Substitutions in a minibinder directed at Vibrio adenylate kinase

The target was adenylate kinase from Vibrio.

Target sequence: MARTDDVGKETMKKVVFVSGVHGSGKGTLCHALNNLLGINSYSASSLIKSNSDYIEDSKFIDSADKNQAALILGLSKLTDDKLLLDGHFCLLNKSKEIVKLDYSVFDAMELSLVVYVECEPVELSRRLMTRDGADFSVDLLRSFQNTEYEHAHSFCLDRNIPLVKFHSGIDETSNIVDEIENL

Starting binder sequence: MKYYTNEELEKEYENMSDEEKEKLYKAIRDALKKGDLSKLTIKQLFMYIFLSSYFYKRGINFREYLQ

Modelled complex:
Amino acid sequence: MARTDDVGKETMKKVVFVSGVHGSGKGTLCHALNNLLGINSYSASSLIKSNSDYIEDSKFIDSADKNQAALILGLSKLTDDKLLLDGHFCLLNKSKEIVKLDYSVFDAMELSLVVYVECEPVELSRRLMTRDGADFSVDLLRSFQNTEYEHAHSFCLDRNIPLVKFHSGIDETSNIVDEIENL
Amino acid sequence: MKYYTNEELEKEYENMSDEEKEKLYKAIRDALKKGDLSKLTIKQLFMYIFLSSYFYKRGINFREYLQ
């Protein structure tokens, strides 16, 4: 039996943000966690796509700002008590420059835990070539993962949000189950 | 048209009267309670996102403040 110590508090949505660069293994981890714990998984990109009609008439908004609003709108509609949200703290723009997302959208999500999925850069390069035919330099992938981690880590430290690192291809899913169940 | 910078949102919020702020808080609170922020105007949605960080920088969780 779950016990609540706070009389009158309603069930609050616990959002576990699964962060990592494309190809790092976020989807695989989210799927494994769904199988083990029964927690639904959502992608930030899918929530943005499903909620872009509300923002569609705002064609003059920077697409990053539009996407952030659509994401927060979509997240607000989810009724899960605990959920996985896969996404990013950083993006690559068309010039392959690393762009750090503003913390305000993450503050609006009210994250309970960040799971950072790290993949060895040489292996990440191999996965992206094999799966997508994408040829990213190992140095760019190393920089991107490092910047993503540091940006997420700084956010979590400042907000007292727990952050756990998951080493894709090395760690077992069970290594992080307790962090998620105890939310 | 660029909708709203954080600087513009901050200036607007800080210039609001207490009555204007209470109307804004009520709109955000009601939308959060319904579990659907689509009831907010686009400006109000951006203001909600901005204020979450604004209040954090002042040691306050904005959703708790809205109670």
């Amino acid at each position: 039996m779950a016990r609540t110590d706070d009389v009158g508090k309603e069930t609050m949505k616990k959002v576990v943000f699964v962060s990592g660069v494309h190809g790092s293994g976020k989807g695989t981890l989210c799927h494994a966690l769904n199988n083990l714990l029964g927690i639904n998984s959502y992608s930030a990109s899918s929530l943005i796509k499903s909620n872009s009609d509300y923002i569609e008439d705002s064609k003059f908004i920077d697409s990053a700002d539009k996407n952030q609003a659509a994401l927060i709108l979509g997240l607000s509609k989810l009724t899960d008590d605990k959920l996985l949200l896969d996404g990013h703290f950083c993006l690559l723009n068309k010039s392959k420059e690393i762009v750090k997302l503003d913390y305000s959208v993450f503050d609006a999500m009210e994250l309970s835990l960040v799971v950072y999925v790290e993949c060895e850069p040489v292996e990440l390069s191999r996965r992206l070539m094999t799966r997508d035919g994408a040829d990213f330099s190992v140095d760019l992938l190393r920089s991107f993962q490092n910047t993503e981690y540091e940006h997420a880590h700084s956010f979590c430290l400042d907000r007292n949000i727990p952050l756990v690192k998951f080493h894709s291809g090395i760690d077992e899913t069970s290594n992080i189950v307790d962090e998620i169940e105890n939310l | 048209m660029k909708y709203y910078t954080n600087e513009e949102l901050e200036k607007e919020y800080e210039n609001m009267s207490d009555e204007e702020k209470e109307k804004l808080y009520k709109a955000i609170r009601d939308a959060l309670k319904k579990g659907d922020l689509s009831k907010l105007t686009i400006k109000q949605l951006f203001m909600y996102i901005f204020l979450s960080s604004y209040f954090y920088k002042r040691g306050i969780n904005f959703r708790e403040y809205l109670q």

All structures and binding outcomes described here were computed rather than measured.

In the first trial, Y3H/L40F left the binder an equally good one by prediction. Binder Tyr3 had made no steady contact, and His3 only grazed target Phe60. Binder Leu40 had formed a backbone hydrogen bond to target Tyr54, whereas Phe40 just brushed that residue. Binder Arg63 gained packing against target Met12, and binder Ile49 lost it against target Ser104. The starting design remained the template, the best design so far and the basis of the next trial.

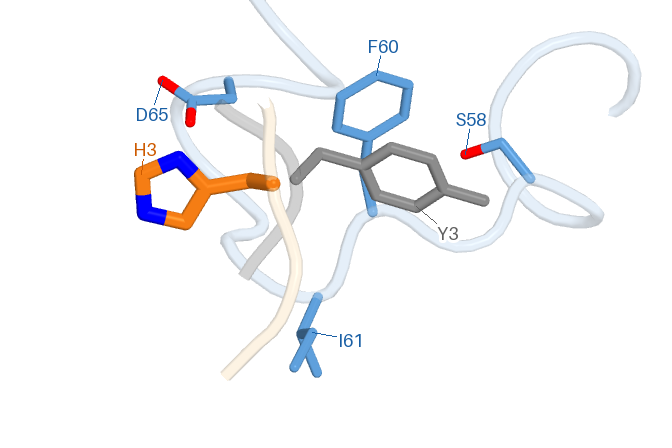
Y3H near target Phe60, Ile61 and Asp65, with the old side chain gray, the new one orange and target residues blue. Dashes in these pictures mark polar contacts in a single prediction; the description keeps to bonds found in a majority of the models.

With Y48V/I49Y, binding would probably have been severely compromised, and no reliable complex was obtained. In the binder's third helix, Tyr48 had packed against target Ile72 and Ala108 and hydrogen-bonded to the Ala108 backbone, while Ile49 lay against target Ala69, Ile72, Ser104 and Ala108. Shrinking one side chain and enlarging its neighbor plausibly spoiled the fit to this largely nonpolar surface. The pair was discarded.

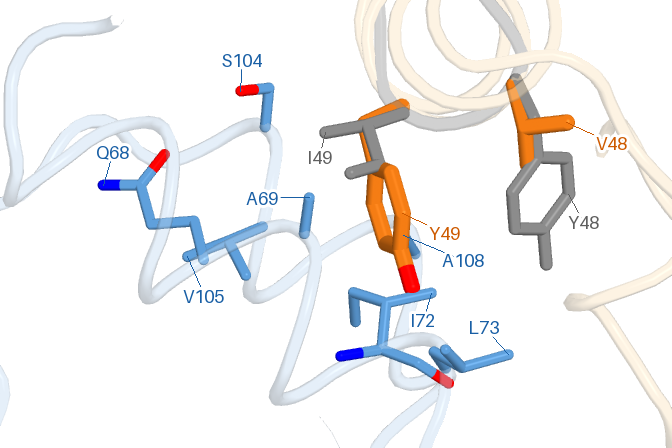
Y48V/I49Y laid onto the template's pose, near target Ala69, Ile72, Ser104 and Ala108.

Y3R was a predicted improvement on the template. Where Tyr3 had no steady partner, Arg3 in the binder's N-terminal loop packed against target Asp62 and formed a salt bridge with it. Binder Leu37 also gained packing on target Ile72. A long, positive side chain suits an exposed carboxylate, and the pairing may have helped in this template. Y3R was carried forward.

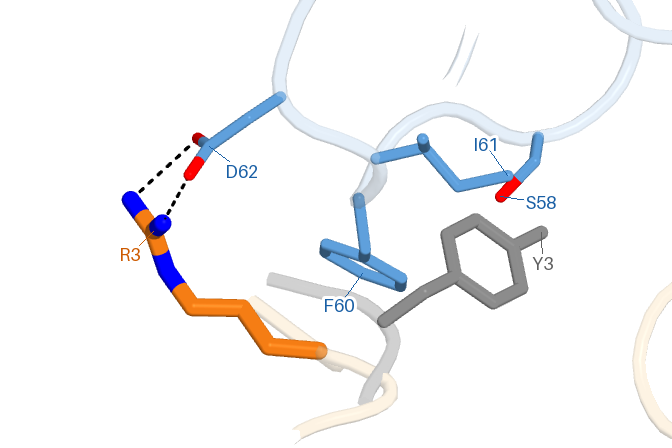
Y3R near target Phe60, Ile61 and Asp62.

K2E/R3W/R63L produced a far weaker predicted binder, with no dependable pose, and was dropped. Binder Lys2 had packed on target Phe60, Arg3 had paired with target Asp62, and Arg63 in the fourth helix had packed on target Glu110. Removing positive charge and adding a glutamate probably suited these acidic surroundings poorly, although no single substitution could be blamed.

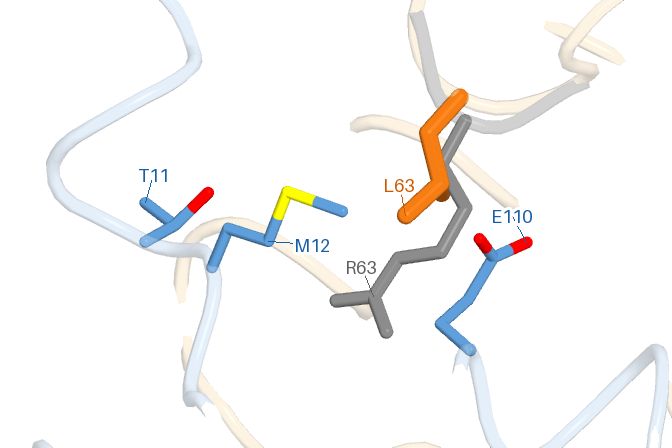
R63L near target Thr11, Met12 and Glu110.

Q67N would probably have left binding untouched, and it was not retained. Neither amide at the binder's C-terminus made steady contact. Elsewhere, binder Lys2 gained a backbone hydrogen bond with target Ile61, while binder Leu37 left target Ile72 and binder Asn61 lost its hydrogen bond to target Glu110.

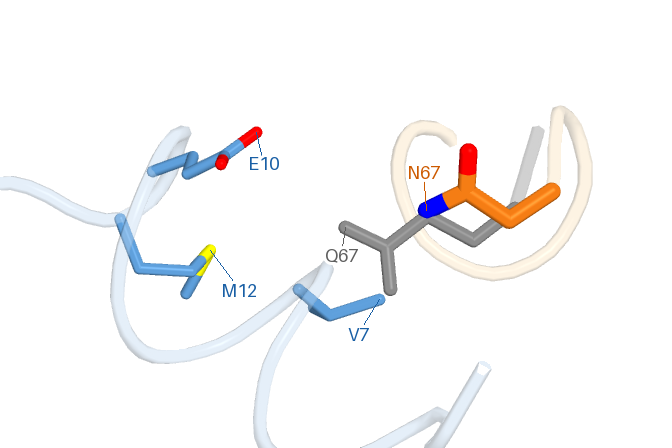
Q67N near target Val7, Glu10 and Met12.

Y25F/F46A was a computed regression from the template and was rejected. Position 25, in the binder's second helix, had no steady contact with either side chain. Binder Phe46 had packed against target Ile61, Asp65 and Ala69, and Ala46 kept none of these contacts. Its neighbors Leu45 and Ile49 lost packing on target Ala69 and Ser104, respectively, and binder Tyr4 shifted from target Ile61 to Phe60. Loss of the large ring was the likelier cause.

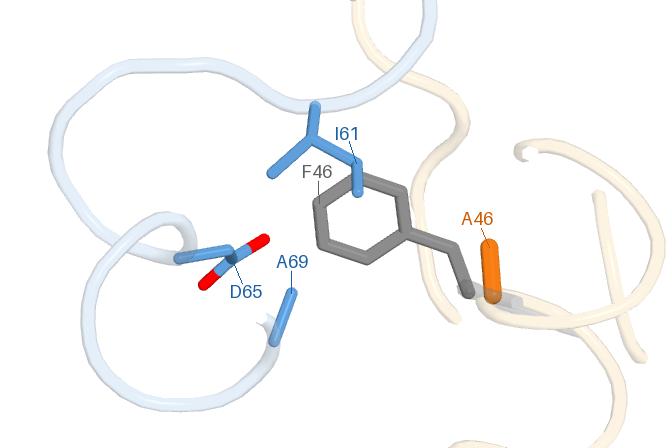
F46A near target Ile61, Asp65 and Ala69.

G35H/Y56R gave a stronger predicted binder and became the template. Binder loop residue Gly35 had only skimmed target Ser76 and Lys77, whereas His35 packed on target Thr79. In the third helix, Tyr56 had packed on target Asp158 and Arg159 and hydrogen-bonded to the Asp158 backbone; Arg56 packed on target Asp107 and Arg159 instead. Binder Leu37 and Ile42 lost contact with target Ile72 and Ile55, respectively. The added side chain at 35 or the positive charge near Asp107 could have been responsible.

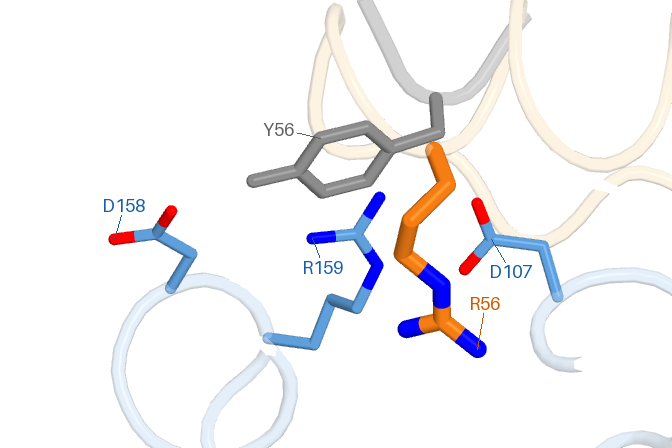
Y56R near target Asp107, Asp158 and Arg159.

H35Y/S38Q/F46I was expected to compromise binding severely and was not kept. Binder Tyr35 packed on target Ser76 rather than Thr79, and Gln38 added target Lys77 to the Tyr54 and Leu73 contacts of Ser38. Binder Ile46 retained target Ile61 but lost Asp65 and Ala69, although binder Tyr48 gained a hydrogen bond to the target Ala108 backbone. A branched side chain may have covered less surface than Phe46, but the three effects were not separated.

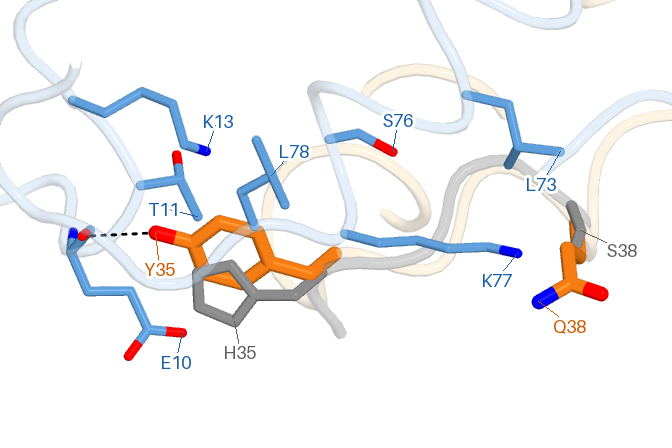
H35Y/S38Q near target Leu73, Ser76, Lys77 and Leu78.

R3Y represented no predicted change from the template, which was retained. Binder Arg3, by now paired with target Asp65, gave way to a tyrosine that packed on target Phe60. Aromatic packing apparently compensated for the salt bridge in this background, so a charge at position 3 did not seem essential.

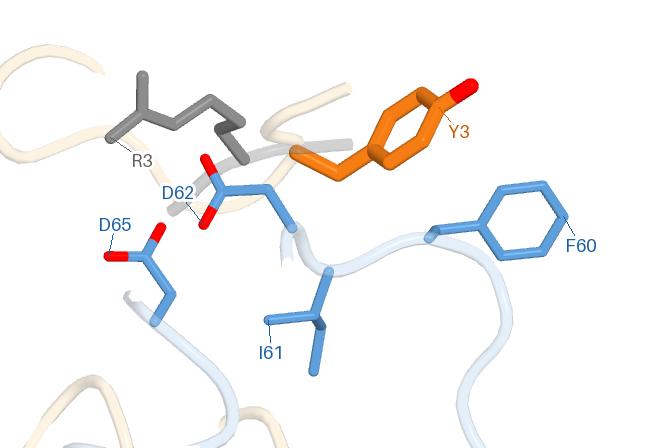
R3Y near target Phe60, Ile61, Asp62 and Asp65.

Y4F/D36N left a much weaker binder in the prediction and was discarded. Binder Tyr4 had packed on target Ile61, but Phe4 had no steady contact. Binder Asp36 had lightly touched target Leu73, Ser76 and Lys77, whereas Asn36 packed on target Asp107. The binder had adopted a different pose, so these contacts may have reflected its displacement more than the local loss of a hydroxyl or a charge.

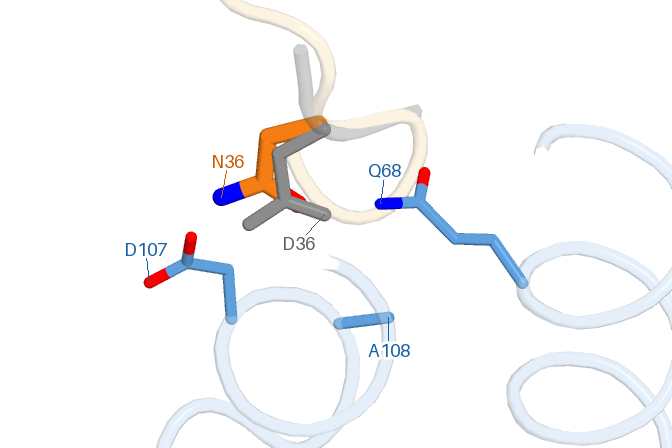
D36N near target Gln68, Asp107 and Ala108, with the earlier binder laid onto the new pose.

With D36S alone, binding would probably have been badly impaired; no reliable pose emerged, and the template stood. The light contacts of binder Asp36 with target Leu73, Ser76 and Lys77 did not explain so large an effect. Its carboxylate, absent from both serine and asparagine, may have stabilized the binder loop or complemented target Lys77.

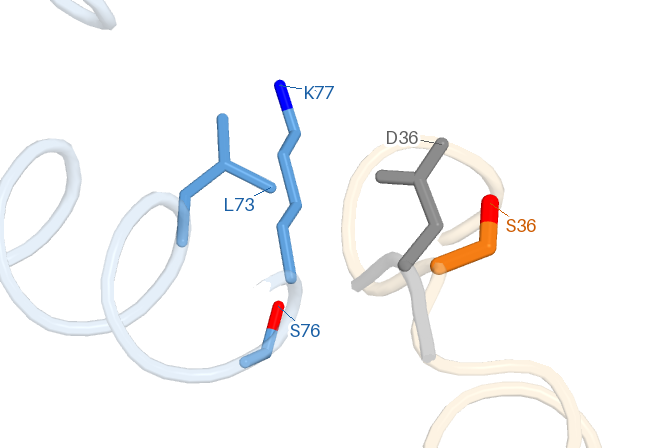
D36S laid onto the template's pose, near target Leu73, Ser76 and Lys77.

K33M/Q67N was computed to be level with the template and was not adopted. Binder Met33, in the second helix, packed on target Glu10, which Lys33 had only grazed. Binder Asn67 packed on target Lys9 and hydrogen-bonded to the Glu10 backbone, where Gln67 had brushed Glu10 and Met12. Binder Leu32 and Arg63 also engaged target Glu10, the latter through a salt bridge. Extra contact with the target's N-terminal region thus brought no evident benefit.

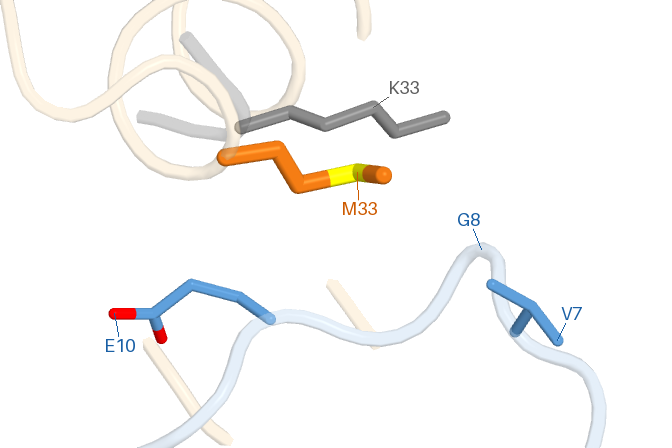
K33M near target Val7, Gly8 and Glu10.

K2G yielded an equally good predicted binder, and the template was unchanged. Binder Lys2 had formed a backbone hydrogen bond with target Phe60, while Gly2 made only glancing contact with target Phe60, Asp62 and Asp65. The lysine side chain therefore appeared dispensable.

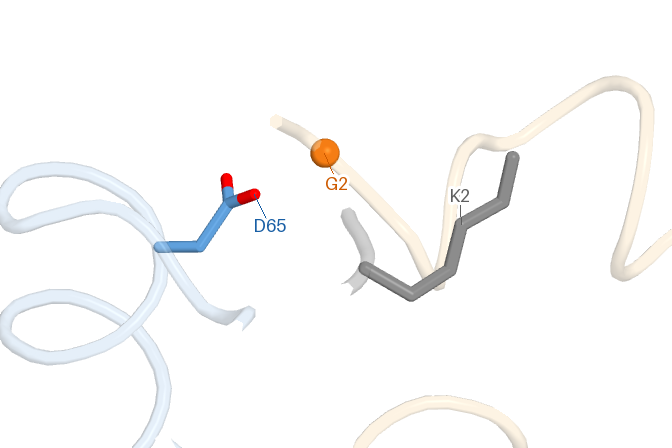
K2G near target Asp65, with the earlier binder laid onto the new pose.

S53T/K57E/Q67N was expected to improve binding, and all three substitutions were carried forward. In the binder's third helix, Thr53 kept the hydrogen bond of Ser53 to target Asp107 and its packing on target Ser104, but no longer packed on Asp107. Neither Lys57 nor Glu57 made steady contact, and Asn67 lost the faint contacts of Gln67. At the binder's N-terminus, Lys2 gained packing and a salt bridge with target Asp62, and Arg3 a backbone hydrogen bond with target Phe60. Because the new contacts lay away from the substitutions, the source of the gain remained unclear.

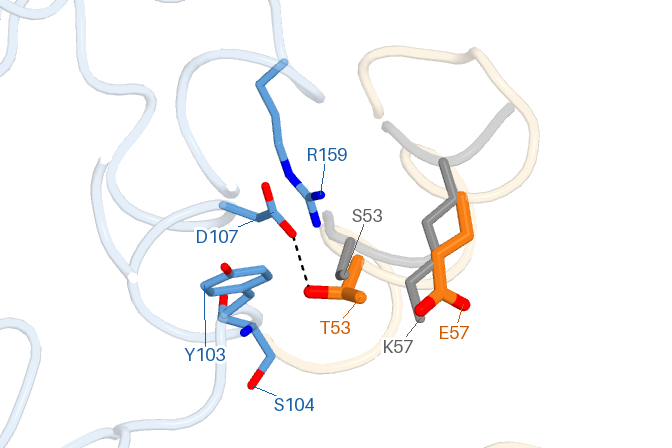
S53T/K57E near target Tyr103, Ser104, Asp107 and Arg159.

F46M/R56Y was a large predicted regression and was rejected. Binder Met46 touched only target Asp65, giving up the packing of Phe46 on Ile61 and Ala69. Binder Tyr56 kept target Arg159 and removed the close approach of like charges, but lost target Asp107. Hydrogen bonds from binder Arg3 to target Phe60 and from binder Asn61 to target Glu110 also disappeared. Since earlier templates had accommodated Tyr56, the loss of Phe46 was the more likely cause.

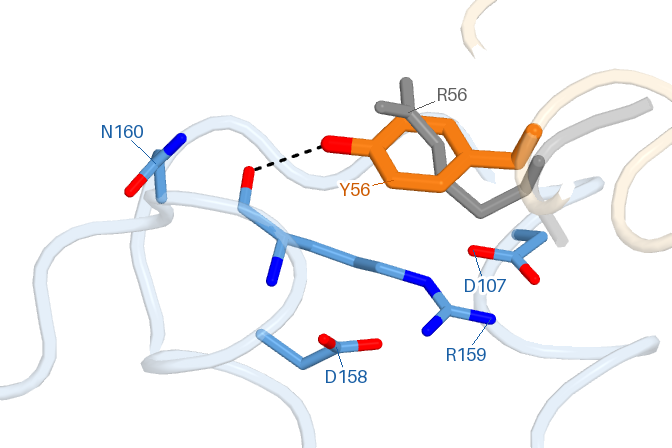
R56Y near target Asp107, Asp158 and Arg159.

K2G/R3Y/K33M left the binder about as strong in the prediction and was not retained. Binder Gly2 lost the salt bridge of Lys2 to target Asp62, but Tyr3 preserved both the packing and the backbone hydrogen bond of Arg3 with target Phe60. Binder Met33 again packed on target Glu10, and binder Arg56 gained a hydrogen bond to the target Arg159 backbone. A backbone interaction needs no particular side chain, which may explain the tolerance at position 3.

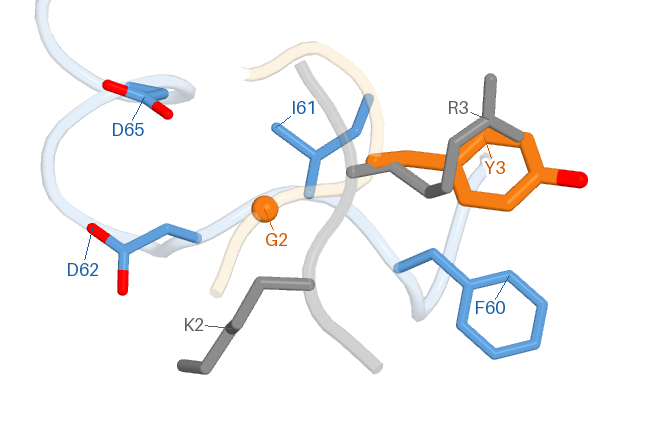
K2G/R3Y near target Phe60, Ile61, Asp62 and Asp65.

L40Q would probably have weakened binding greatly; it gave no credible complex and was dropped. Binder loop residue Leu40 had hydrogen-bonded to target Tyr54 through the backbone, which glutamine could also do, so the contact alone did not explain the result. As Phe40 had been tolerated, a hydrophobic side chain may have been needed to hold this loop in shape.

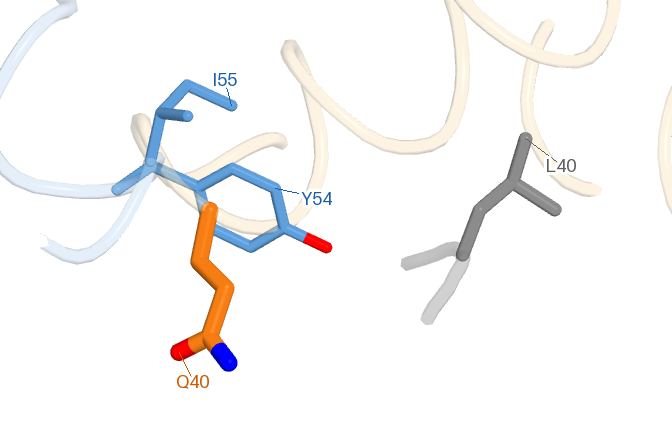
L40Q laid onto the template's pose, near target Tyr54 and Ile55.

The best design carried Y3R/G35H/S53T/Y56R/K57E/Q67N. It was predicted to bind far better than the starting design, and its interface was modelled with confidence.

Final binder sequence: MKRYTNEELEKEYENMSDEEKEKLYKAIRDALKKHDLSKLTIKQLFMYIFLSTYFRERGINFREYLN

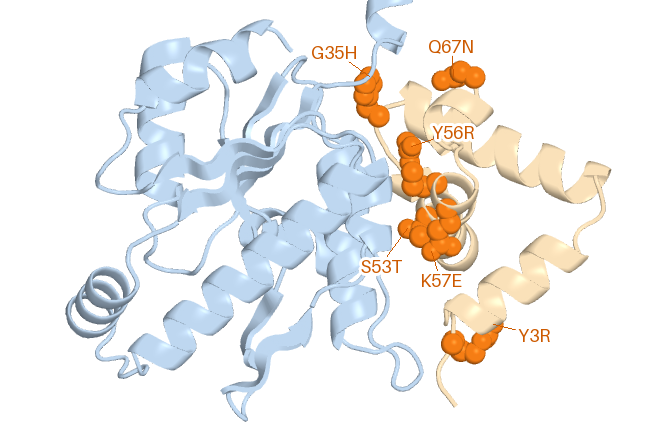
The final complex, with the target pale blue, the binder pale orange and the side chains that differ from the start as orange spheres.

Overall, the predictions favored a hydrophobic face on the binder's third helix, with Leu45, Phe46, Tyr48 and Ile49 covering target Ile61, Ala69 and Ile72. Every variant lacking Phe46 fared worse, though each carried other substitutions. Further along, the favored design placed a small hydroxyl side chain at 53 and arginine at 56 against target Asp107, with Asn61 and Arg63 at target Glu110. In the loop before that helix, the predictions favored Asp36 and a hydrophobic residue at 40, alongside backbone hydrogen bonds from Leu37 to target Ser76 and Leu40 to target Tyr54. His35 reached target Thr79, but its benefit was never isolated from that of Arg56.

Near target Phe60 and Asp62, arginine at binder position 3 helped early, and tyrosine later served equally well. Positions 2, 33 and 67 were permissive. The predictions argued against neutralizing Asp36, making position 40 polar, replacing Phe46, reshaping Tyr48 and Ile49 together, or removing positive charge at positions 2, 3 and 63 at once.